# Side-chain replacements in a nanobody modelled against Photobacterium lysyl-tRNA synthetase

The starting design was a 126-residue nanobody set against a sequence from Photobacterium lysyl-tRNA synthetase. All structures and binding changes were computed, and none was measured in the laboratory.

Target: MKLSQLKHWLKSSEGQIPKCVLTSYAGQSDYLMEIEYKHQLAPLKNEQDEMLYFQSIEQVKSLLRPLGITSVVLRIIDPYDEFSPDGQLSTCREDMIISL

Starting nanobody, numbered sequentially: QVQLVESGGGPVEAGGSLRLSCAASGRISIGYSLAWFRQAPGKEREFLSVLSLGSGSTSIADSVKGRFTMSRDPAKITVYLQMNGLKPEDTAVYYCAAVRLYYSGGDSSTLKVHDWGQGTQVTVSS

Modelled complex:
């Protein structure tokens, strides 16, 4: 989903606030934003269809609060928390709700 | 961390061609782009090109447009820099870099380097 499409959708969408998921890997401060649309998560992108990242939760707040979004799910993924018996890395996921 | 290994550098005569490779591994996703930079002795690193791993789109710096092209192997996370019509001024250490595009307010974004490769030397003799 392009940033311009999100902004347009929220202006025309009455009372319907989409679920927003911020995904980050443990030990990093980079956040990927995904927006729920038709029961699927779509990553936020620029006008050239390139994925946009956020360097802080404060940048996320500065974008989303003016659009009427007051909470997000923060999803932390750690691909190194567990190792399978065959030596393949497994991932752990932790979700929490953050007020904006 | 993204691990980046450049190869394909070396000596080449003026007017010749060289193909650099950069193999990426580690925590890399389609949200990354891979870029080429170079650094001549006593100068700052110069951006040359970038390829989006998600879209496959490329951008080439004006200084090398028409001579250099960037491409990828879709079966691997490997990108290439094809350098044609090489000149002595192209002598530099060439770096692969993992970069991301960040929101910077309004409708703006900024490209930042996350990881550098070790570099590969290209030496163009006259």
């Amino acid at each position: 989903m392009k940033l311009s499409q999100l902004k347009h959708w929220l202006k025309s969408s009455e009372g319907q606030i989409p679920k927003c998921v911020l995904t980050s890997y443990a030990g990093q401060s980079d956040y990927l934003m995904e927006i729920e649309y038709k029961h699927q998560l779509a990553p936020l992108k620029n006008e050239q269809d390139e994925m946009l990242y956020f360097q802080s939760i404060e940048q996320v707040k500065s974008l989303l609060r003016p659009l009427g979004i007051t909470s997000v799910v923060l999803r932390i993924i750690d691909p190194y928390d567990e190792f399978s018996p065959d030596g393949q890395l497994s991932t752990c996921r932790e979700d929490m709700i953050i007020s904006l | 961390q993204v691990q980046l290994v450049e190869s394909g550098g070396g000596p080449v005569e003026a007017g010749g061609s060289l193909r650099l490779s950069c193999a990426a591994s580690g925590r890399i996703s389609i949200g990354y782009s891979l870029a080429w930079f170079r650094q001549a002795p006593g100068k700052e690193r110069e951006f040359l090109s970038v390829l989006s791993l998600g879209s496959g789109s490329t951008s080439i710096a004006d200084s090398v447009k028409g001579r250099f092209t960037m491409s990828r192997d879709p079966a691997k996370i490997t990108v290439y820099l094809q350098m044609n019509g090489l000149k002595p001024e192209d002598t530099a250490v060439y770096y692969c870099a993992a970069v991301r595009l960040y929101y910077s307010g309004g409708d703006s974004s900024t490209l930042k380097v996350h990881d550098w490769g070790q570099g590969t030397q290209v030496t163009v003799s006259s």

The nanobody engaged the target through its CDR3 loop. Binder Leu101 and Tyr103 formed backbone hydrogen bonds with a target strand at Tyr53, and binder Tyr102 lay against that strand. On either side, binder Arg100 and Asp107 formed salt bridges with target Asp30 and Lys7, respectively. Each variant was made from, and compared with, the best design so far, termed the parent.

1. Arg100→His and Gly106→Asp replaced the partner of target Asp30 and a glycine grazing target Leu3 and Lys7. As a result, predicted affinity was lost. No reliable pose emerged. Histidine, shorter and mostly neutral, probably could not sustain the salt bridge, although Asp106 may also have contributed.

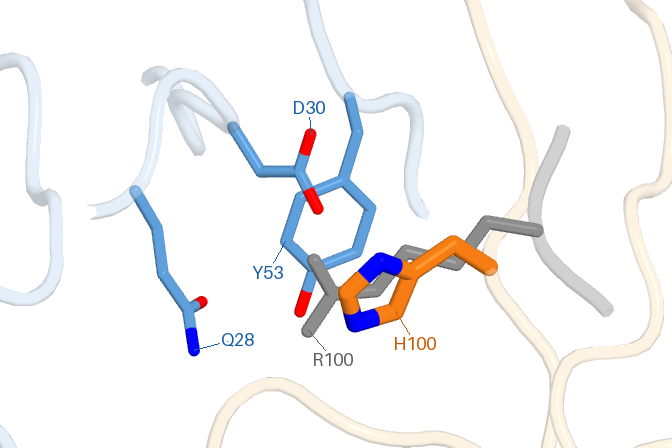
Arg100→His near target Gln28, Asp30 and Tyr53, with the old side chain gray, the new one orange and target residues blue. Only one of the repeated predictions is pictured each time, with dashes for its possible hydrogen bonds; a bond that most other predictions lack is treated as absent in the text.

2. Leu101→Gly, Tyr103→Ser and Asp107→Ser altered residues touching, respectively, target Glu50 and Leu52; Leu3, Phe54 and Leu63; and Lys7. With these replacements, modelled affinity fell sharply. The complex could not be placed confidently, plausibly because much hydrophobic surface and a charge pair were removed together.

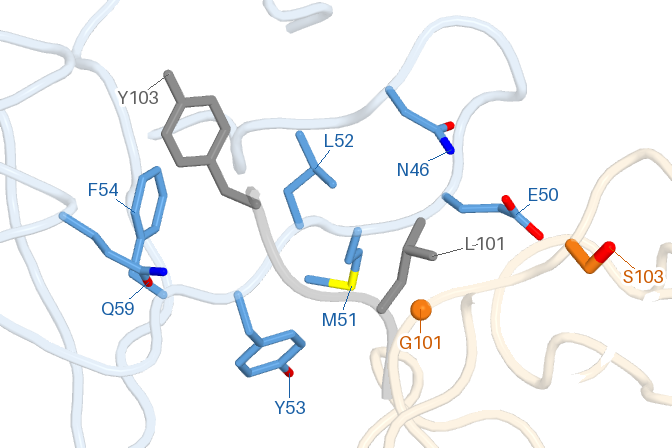
Tyr103→Ser and Leu101→Gly overlaid on the parent's pose, near target Glu50, Leu52 and Phe54.

3. Tyr102→Asp and Asp107→Tyr replaced a ring contacting target Asp30 and Tyr53 through Gln55, and the partner of target Lys7. Where they were made, predicted affinity dropped steeply. The pose was uncertain. Asp102 would set one acid beside another, and Tyr107 could not form a salt bridge.

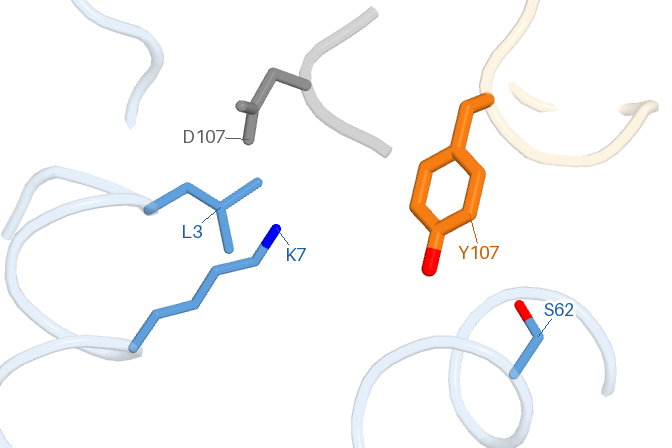
Asp107→Tyr overlaid on the parent's pose, near target Leu3, Lys7 and Ser62.

4. Arg100→Lys, Leu101→Arg and Ser108→Asn changed the partner of target Asp30, the leucine against target Glu50 and Leu52, and a serine without stable contact. They made the nanobody a better predicted binder, and it became the parent. Lys100 kept its salt bridge, while Arg101 retained the packing and added a bridge to target Glu50. The pose shifted, and binder Ser55 and Ser57 in CDR2 gained backbone partners on the target. Arginine probably suited position 101 because its long stem can pack while its tip pairs with an acid.

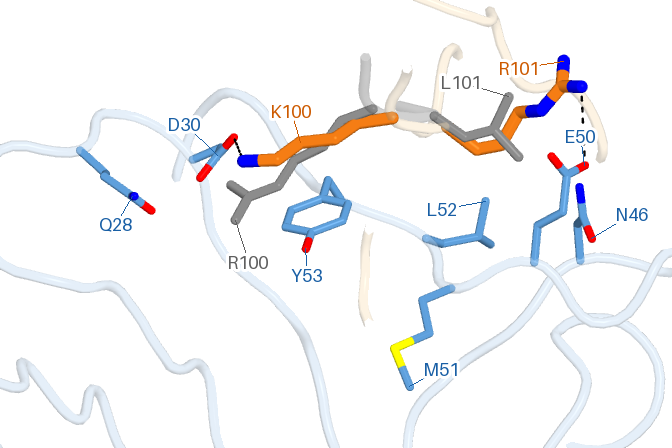
Leu101→Arg and Arg100→Lys near target Asp30, Glu50 and Leu52.

5. Ser55→Gly, Arg101→Leu and Asp107→Ser replaced the polar partners of target Asp49, Glu50 and Lys7, respectively. Predicted binding was down relative to the parent. Leu101 still touched target Glu50 and bonded to the strand, but the salt bridges at 101 and 107 and the serine's hydrogen bond disappeared, probably sharing the cost.

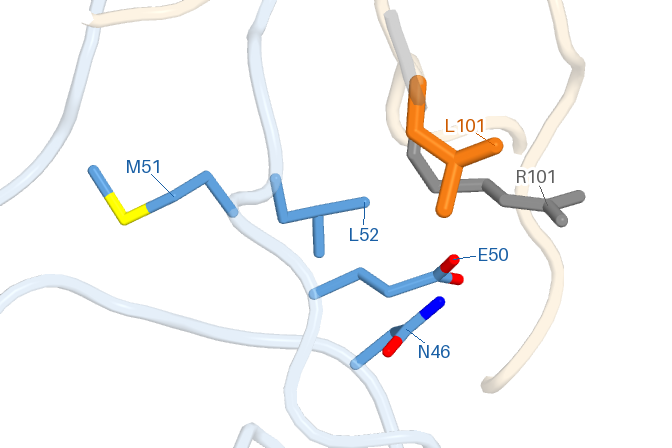
Arg101→Leu near target Asn46, Glu50, Met51 and Leu52.

6. Ser52→Val, Tyr102→Asp and Tyr103→Pro altered a serine skimming target Asp49 and Glu50, and the tyrosines against target Phe54. Incorporating them greatly reduced computed affinity. No dependable pose remained. Besides the loss of the rings, proline lacks an amide hydrogen and probably disrupted the pairing with target Tyr53.

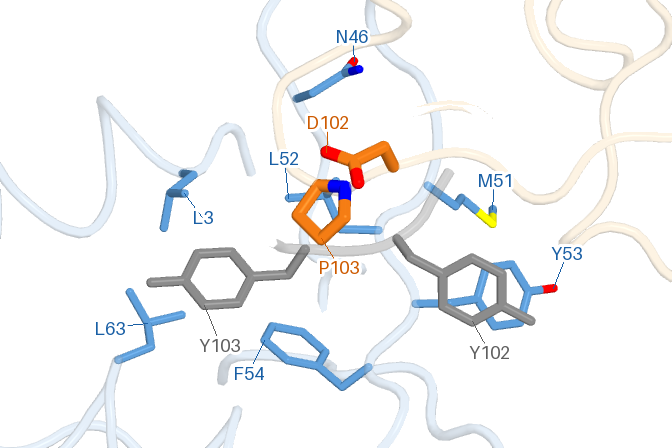
Tyr103→Pro and Tyr102→Asp overlaid on the parent's pose, near target Tyr53, Phe54 and Leu63.

7. Lys100→Arg, Arg101→Glu and Gly106→Ser changed the partners of target Asp30 and Glu50, and a glycine whose backbone bonded to target Lys7. Some predicted affinity was lost as a result. Arg100 and Ser106 preserved their predecessors' contacts, whereas Glu101 placed an acid against target Glu50, the likeliest cause. The CDR2 hydrogen bonds also vanished, although contacts appeared with target Tyr80 and Asn46.

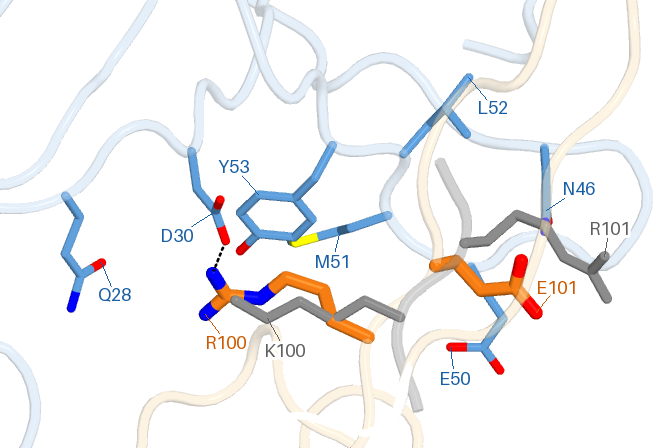
Arg101→Glu and Lys100→Arg near target Asp30, Glu50 and Tyr53.

8. Ile30→Val, Ser55→Lys and Ser57→Asn replaced an isoleucine brushing target Met51 and the serines bonded to the backbones of target Asp49 and Gln48. With these, modelled affinity held steady, and the parent was retained. Val30 remained marginal. Lys55 approached the like-charged target Lys45, while Asn57 hydrogen-bonded to target Asp49, perhaps compensating.

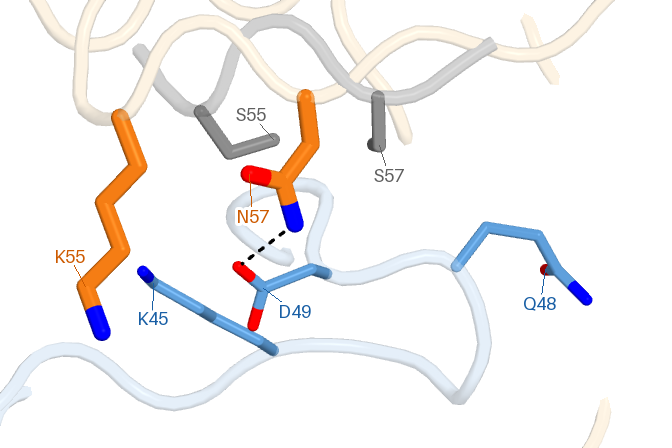
Ser55→Lys and Ser57→Asn near target Lys45, Gln48 and Asp49.

9. Ser55→Asn, Ser59→Pro and Tyr102→Asp altered the partner of target Asp49, a serine without lasting contact, and the ring beside target Asp30. Where they were made, predicted affinity plunged. The pose was again unresolved. Every variant carrying Asp102 behaved this way, which implicated it, though it was never tested alone.

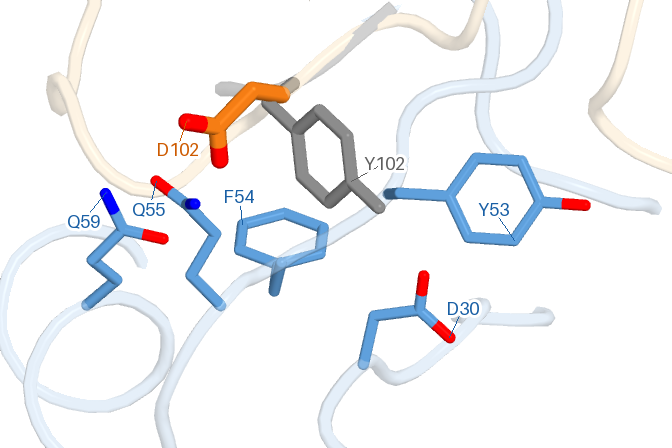
Tyr102→Asp overlaid on the parent's pose, near target Asp30, Tyr53 and Phe54.

10. Gly31→Leu, Ser33→Val and Leu111→Trp enlarged residues at the fringe, the first near target Met51 and Tyr53 and the others near target Glu50. They made the nanobody a worse predicted binder. Leu31 packed against target Met51, Trp111 met target Glu50 and binder Lys100 reached target Gln28. However, the CDR2 hydrogen bonds were lost, suggesting that the added bulk displaced that loop.

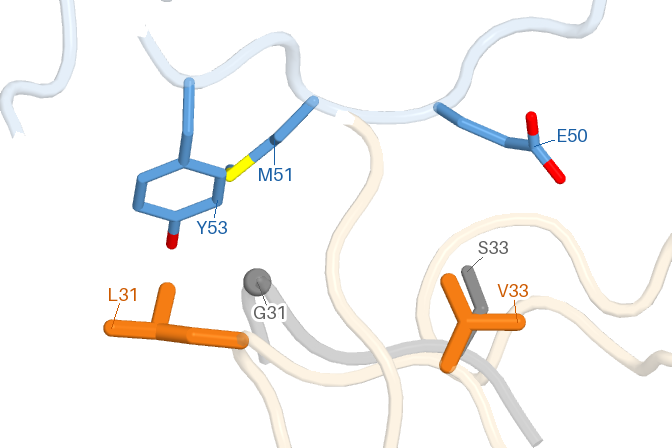
Gly31→Leu and Ser33→Val near target Glu50, Met51 and Tyr53.

11. Gly31→Asn, Gly54→Ser and Ser59→Ile changed the glycine near target Met51 and Tyr53 and two CDR2 residues lacking steady contacts. Predicted binding was up, and this variant became the parent. Asn31 hydrogen-bonded to target Tyr53, Ile59 packed against target Gln48 and Glu50, and Ser54 grazed target Met51. The gain probably came from widening the interface without sacrificing existing bonds.

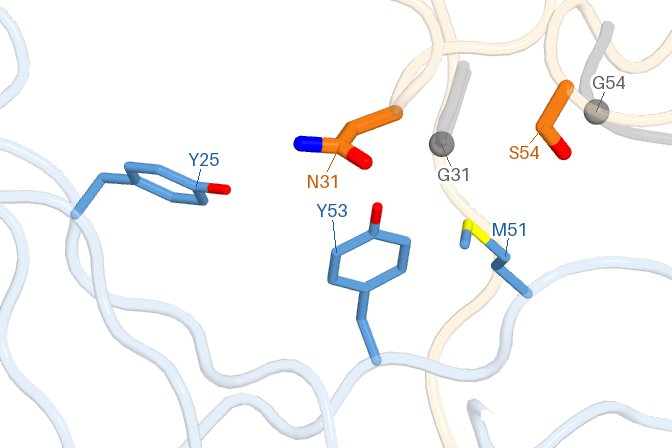
Gly31→Asn and Gly54→Ser near target Tyr25, Met51 and Tyr53.

12. Tyr32→Ser and Ser109→Gly shrank a tyrosine with no stable target contact and a serine skimming target Asn46 and Leu52. Incorporating them boosted computed affinity, and both were carried forward. Neither new residue did more than graze the target. Binder Asn31 gained packing against target Leu32 and Met51, and binder Tyr103 against target Gln59, while binder Ile59 left target Glu50 and binder Gly106 lost its hydrogen bond. Smaller residues may have let their neighbours settle.

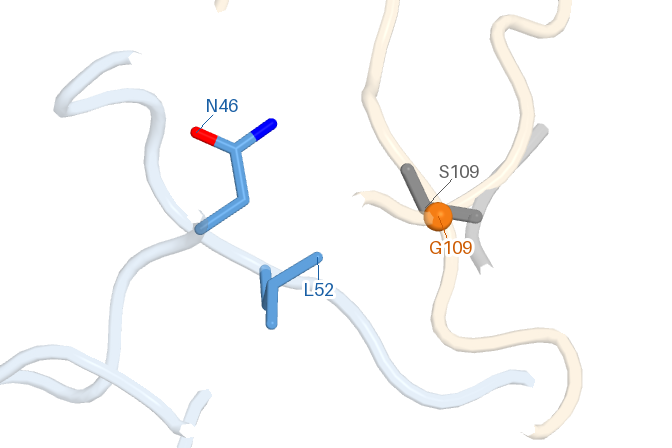
Ser109→Gly near target Asn46 and Leu52.

13. Lys100→Tyr and Asn108→Tyr replaced the partner of target Asp30 and an asparagine that now touched target Asn46 and Glu47. As a result, much predicted affinity was lost. No credible pose was found. Removing the charge at 100 was a likely cause, though bulk at 108 could have added to it.

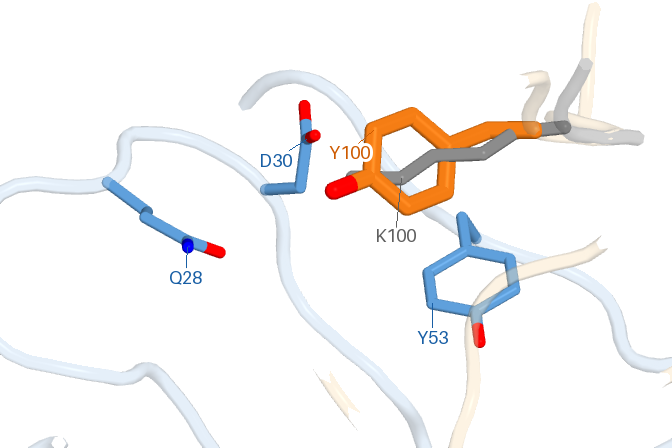
Lys100→Tyr near target Gln28, Asp30 and Tyr53.

14. Ser55→Lys, Ile59→Leu and Gly106→Met altered the partner of target Asp49, the isoleucine against target Gln48, and a glycine grazing target Leu3. With them, modelled affinity fell markedly. Lys55 formed a salt bridge with target Asp49, but the pose shifted, Leu59 loosened, Met106 found no steady partner, and binder Ser57, Tyr103 and Asp107 lost contacts. Since Lys55 had been tolerated in variant 8, the other replacements or the changed parent may have been responsible.

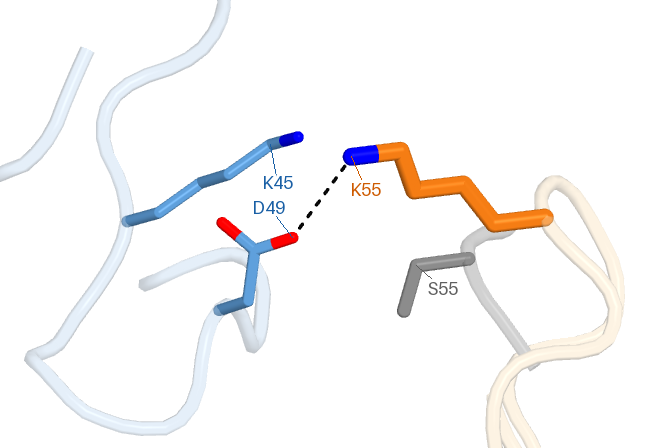
Ser55→Lys near target Lys45 and Asp49.

15. Ser57→Thr, Ile59→Thr and Lys100→Phe changed the residues holding target Gln48 and the partner of target Asp30. Where they were made, predicted affinity declined steeply. Phe100 still packed against target Tyr53 but offered no charge, and the threonines made only glancing contact. New contacts from binder Asn31 and Lys112 apparently could not compensate.

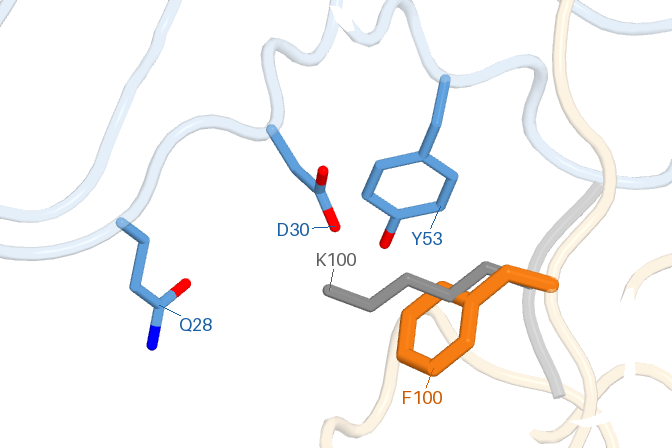
Lys100→Phe near target Gln28, Asp30 and Tyr53.

16. Ser55→Arg and Lys112→Asn replaced the serine bonded to target Asp49 and a lysine brushing target Gln55. They made the nanobody a far worse predicted binder. Asn112 remained marginal, Arg55 lay near target Lys45, and binder Asn31 and Ser57 lost contacts. Repulsion was plausible, but it did not explain the size of the loss, as lysine had sat similarly in variant 8.

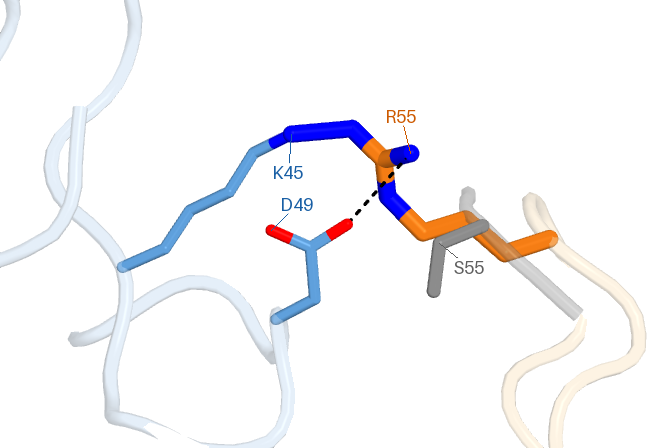
Ser55→Arg near target Lys45 and Asp49.

17. Tyr102→Arg, Asp107→Pro and Gly109→Pro altered the ring along the target strand, the acid touching target Ser4 and Lys7, and a glycine near target Leu52. Predicted binding was far below the parent's. No pose could be assigned with confidence. Arginine might have complemented target Asp30, but the ring and the Lys7 bridge were gone, and the prolines probably distorted CDR3.

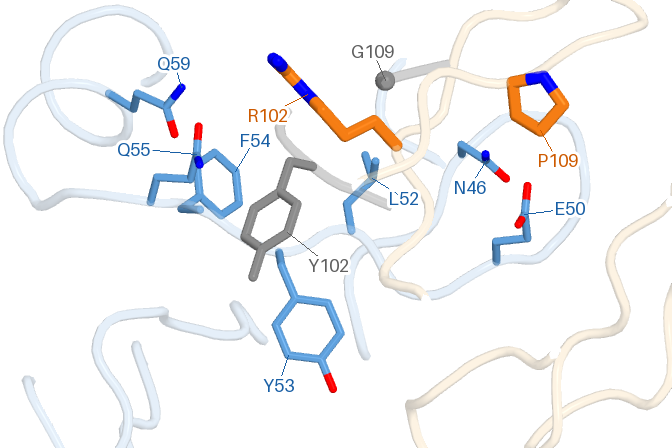
Tyr102→Arg and Gly109→Pro overlaid on the parent's pose, near target Leu52, Tyr53 and Phe54.

The best design was variant 12, which accumulated the replacements of variants 4, 11 and 12. It was predicted to bind far better than the starting design, with a confidently modelled interface.

Final nanobody: QVQLVESGGGPVEAGGSLRLSCAASGRISINSSLAWFRQAPGKEREFLSVLSLSSGSTIIADSVKGRFTMSRDPAKITVYLQMNGLKPEDTAVYYCAAVKRYYSGGDNGTLKVHDWGQGTQVTVSS

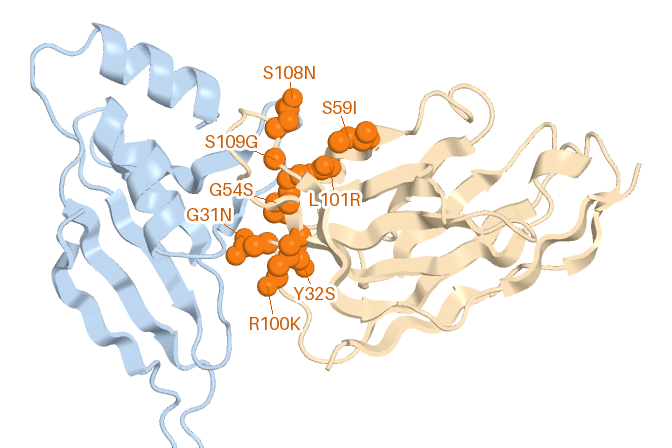
The final complex, with the target pale blue, the binder pale orange and side chains differing from the start as orange spheres.

The predictions favored a CDR3 paired with the target backbone at Tyr53, with tyrosine at binder position 102 along that strand and at 103 against target Leu3, Phe54 and Leu63. Complementary charges flanked this core: lysine or arginine at binder 100 for target Asp30, arginine at 101 for target Glu50, and aspartate at 107 for target Lys7. At the binder's periphery, they favored asparagine at 31, serines at 55 and 57, isoleucine at 59, and small residues at 32 and 109. They disfavored uncharged rings at 100, acids at 101 or 102, prolines within the contacting stretch of CDR3, and bulk that cost the CDR2 hydrogen bonds. Because replacements were always made in groups, each of these preferences remained an inference.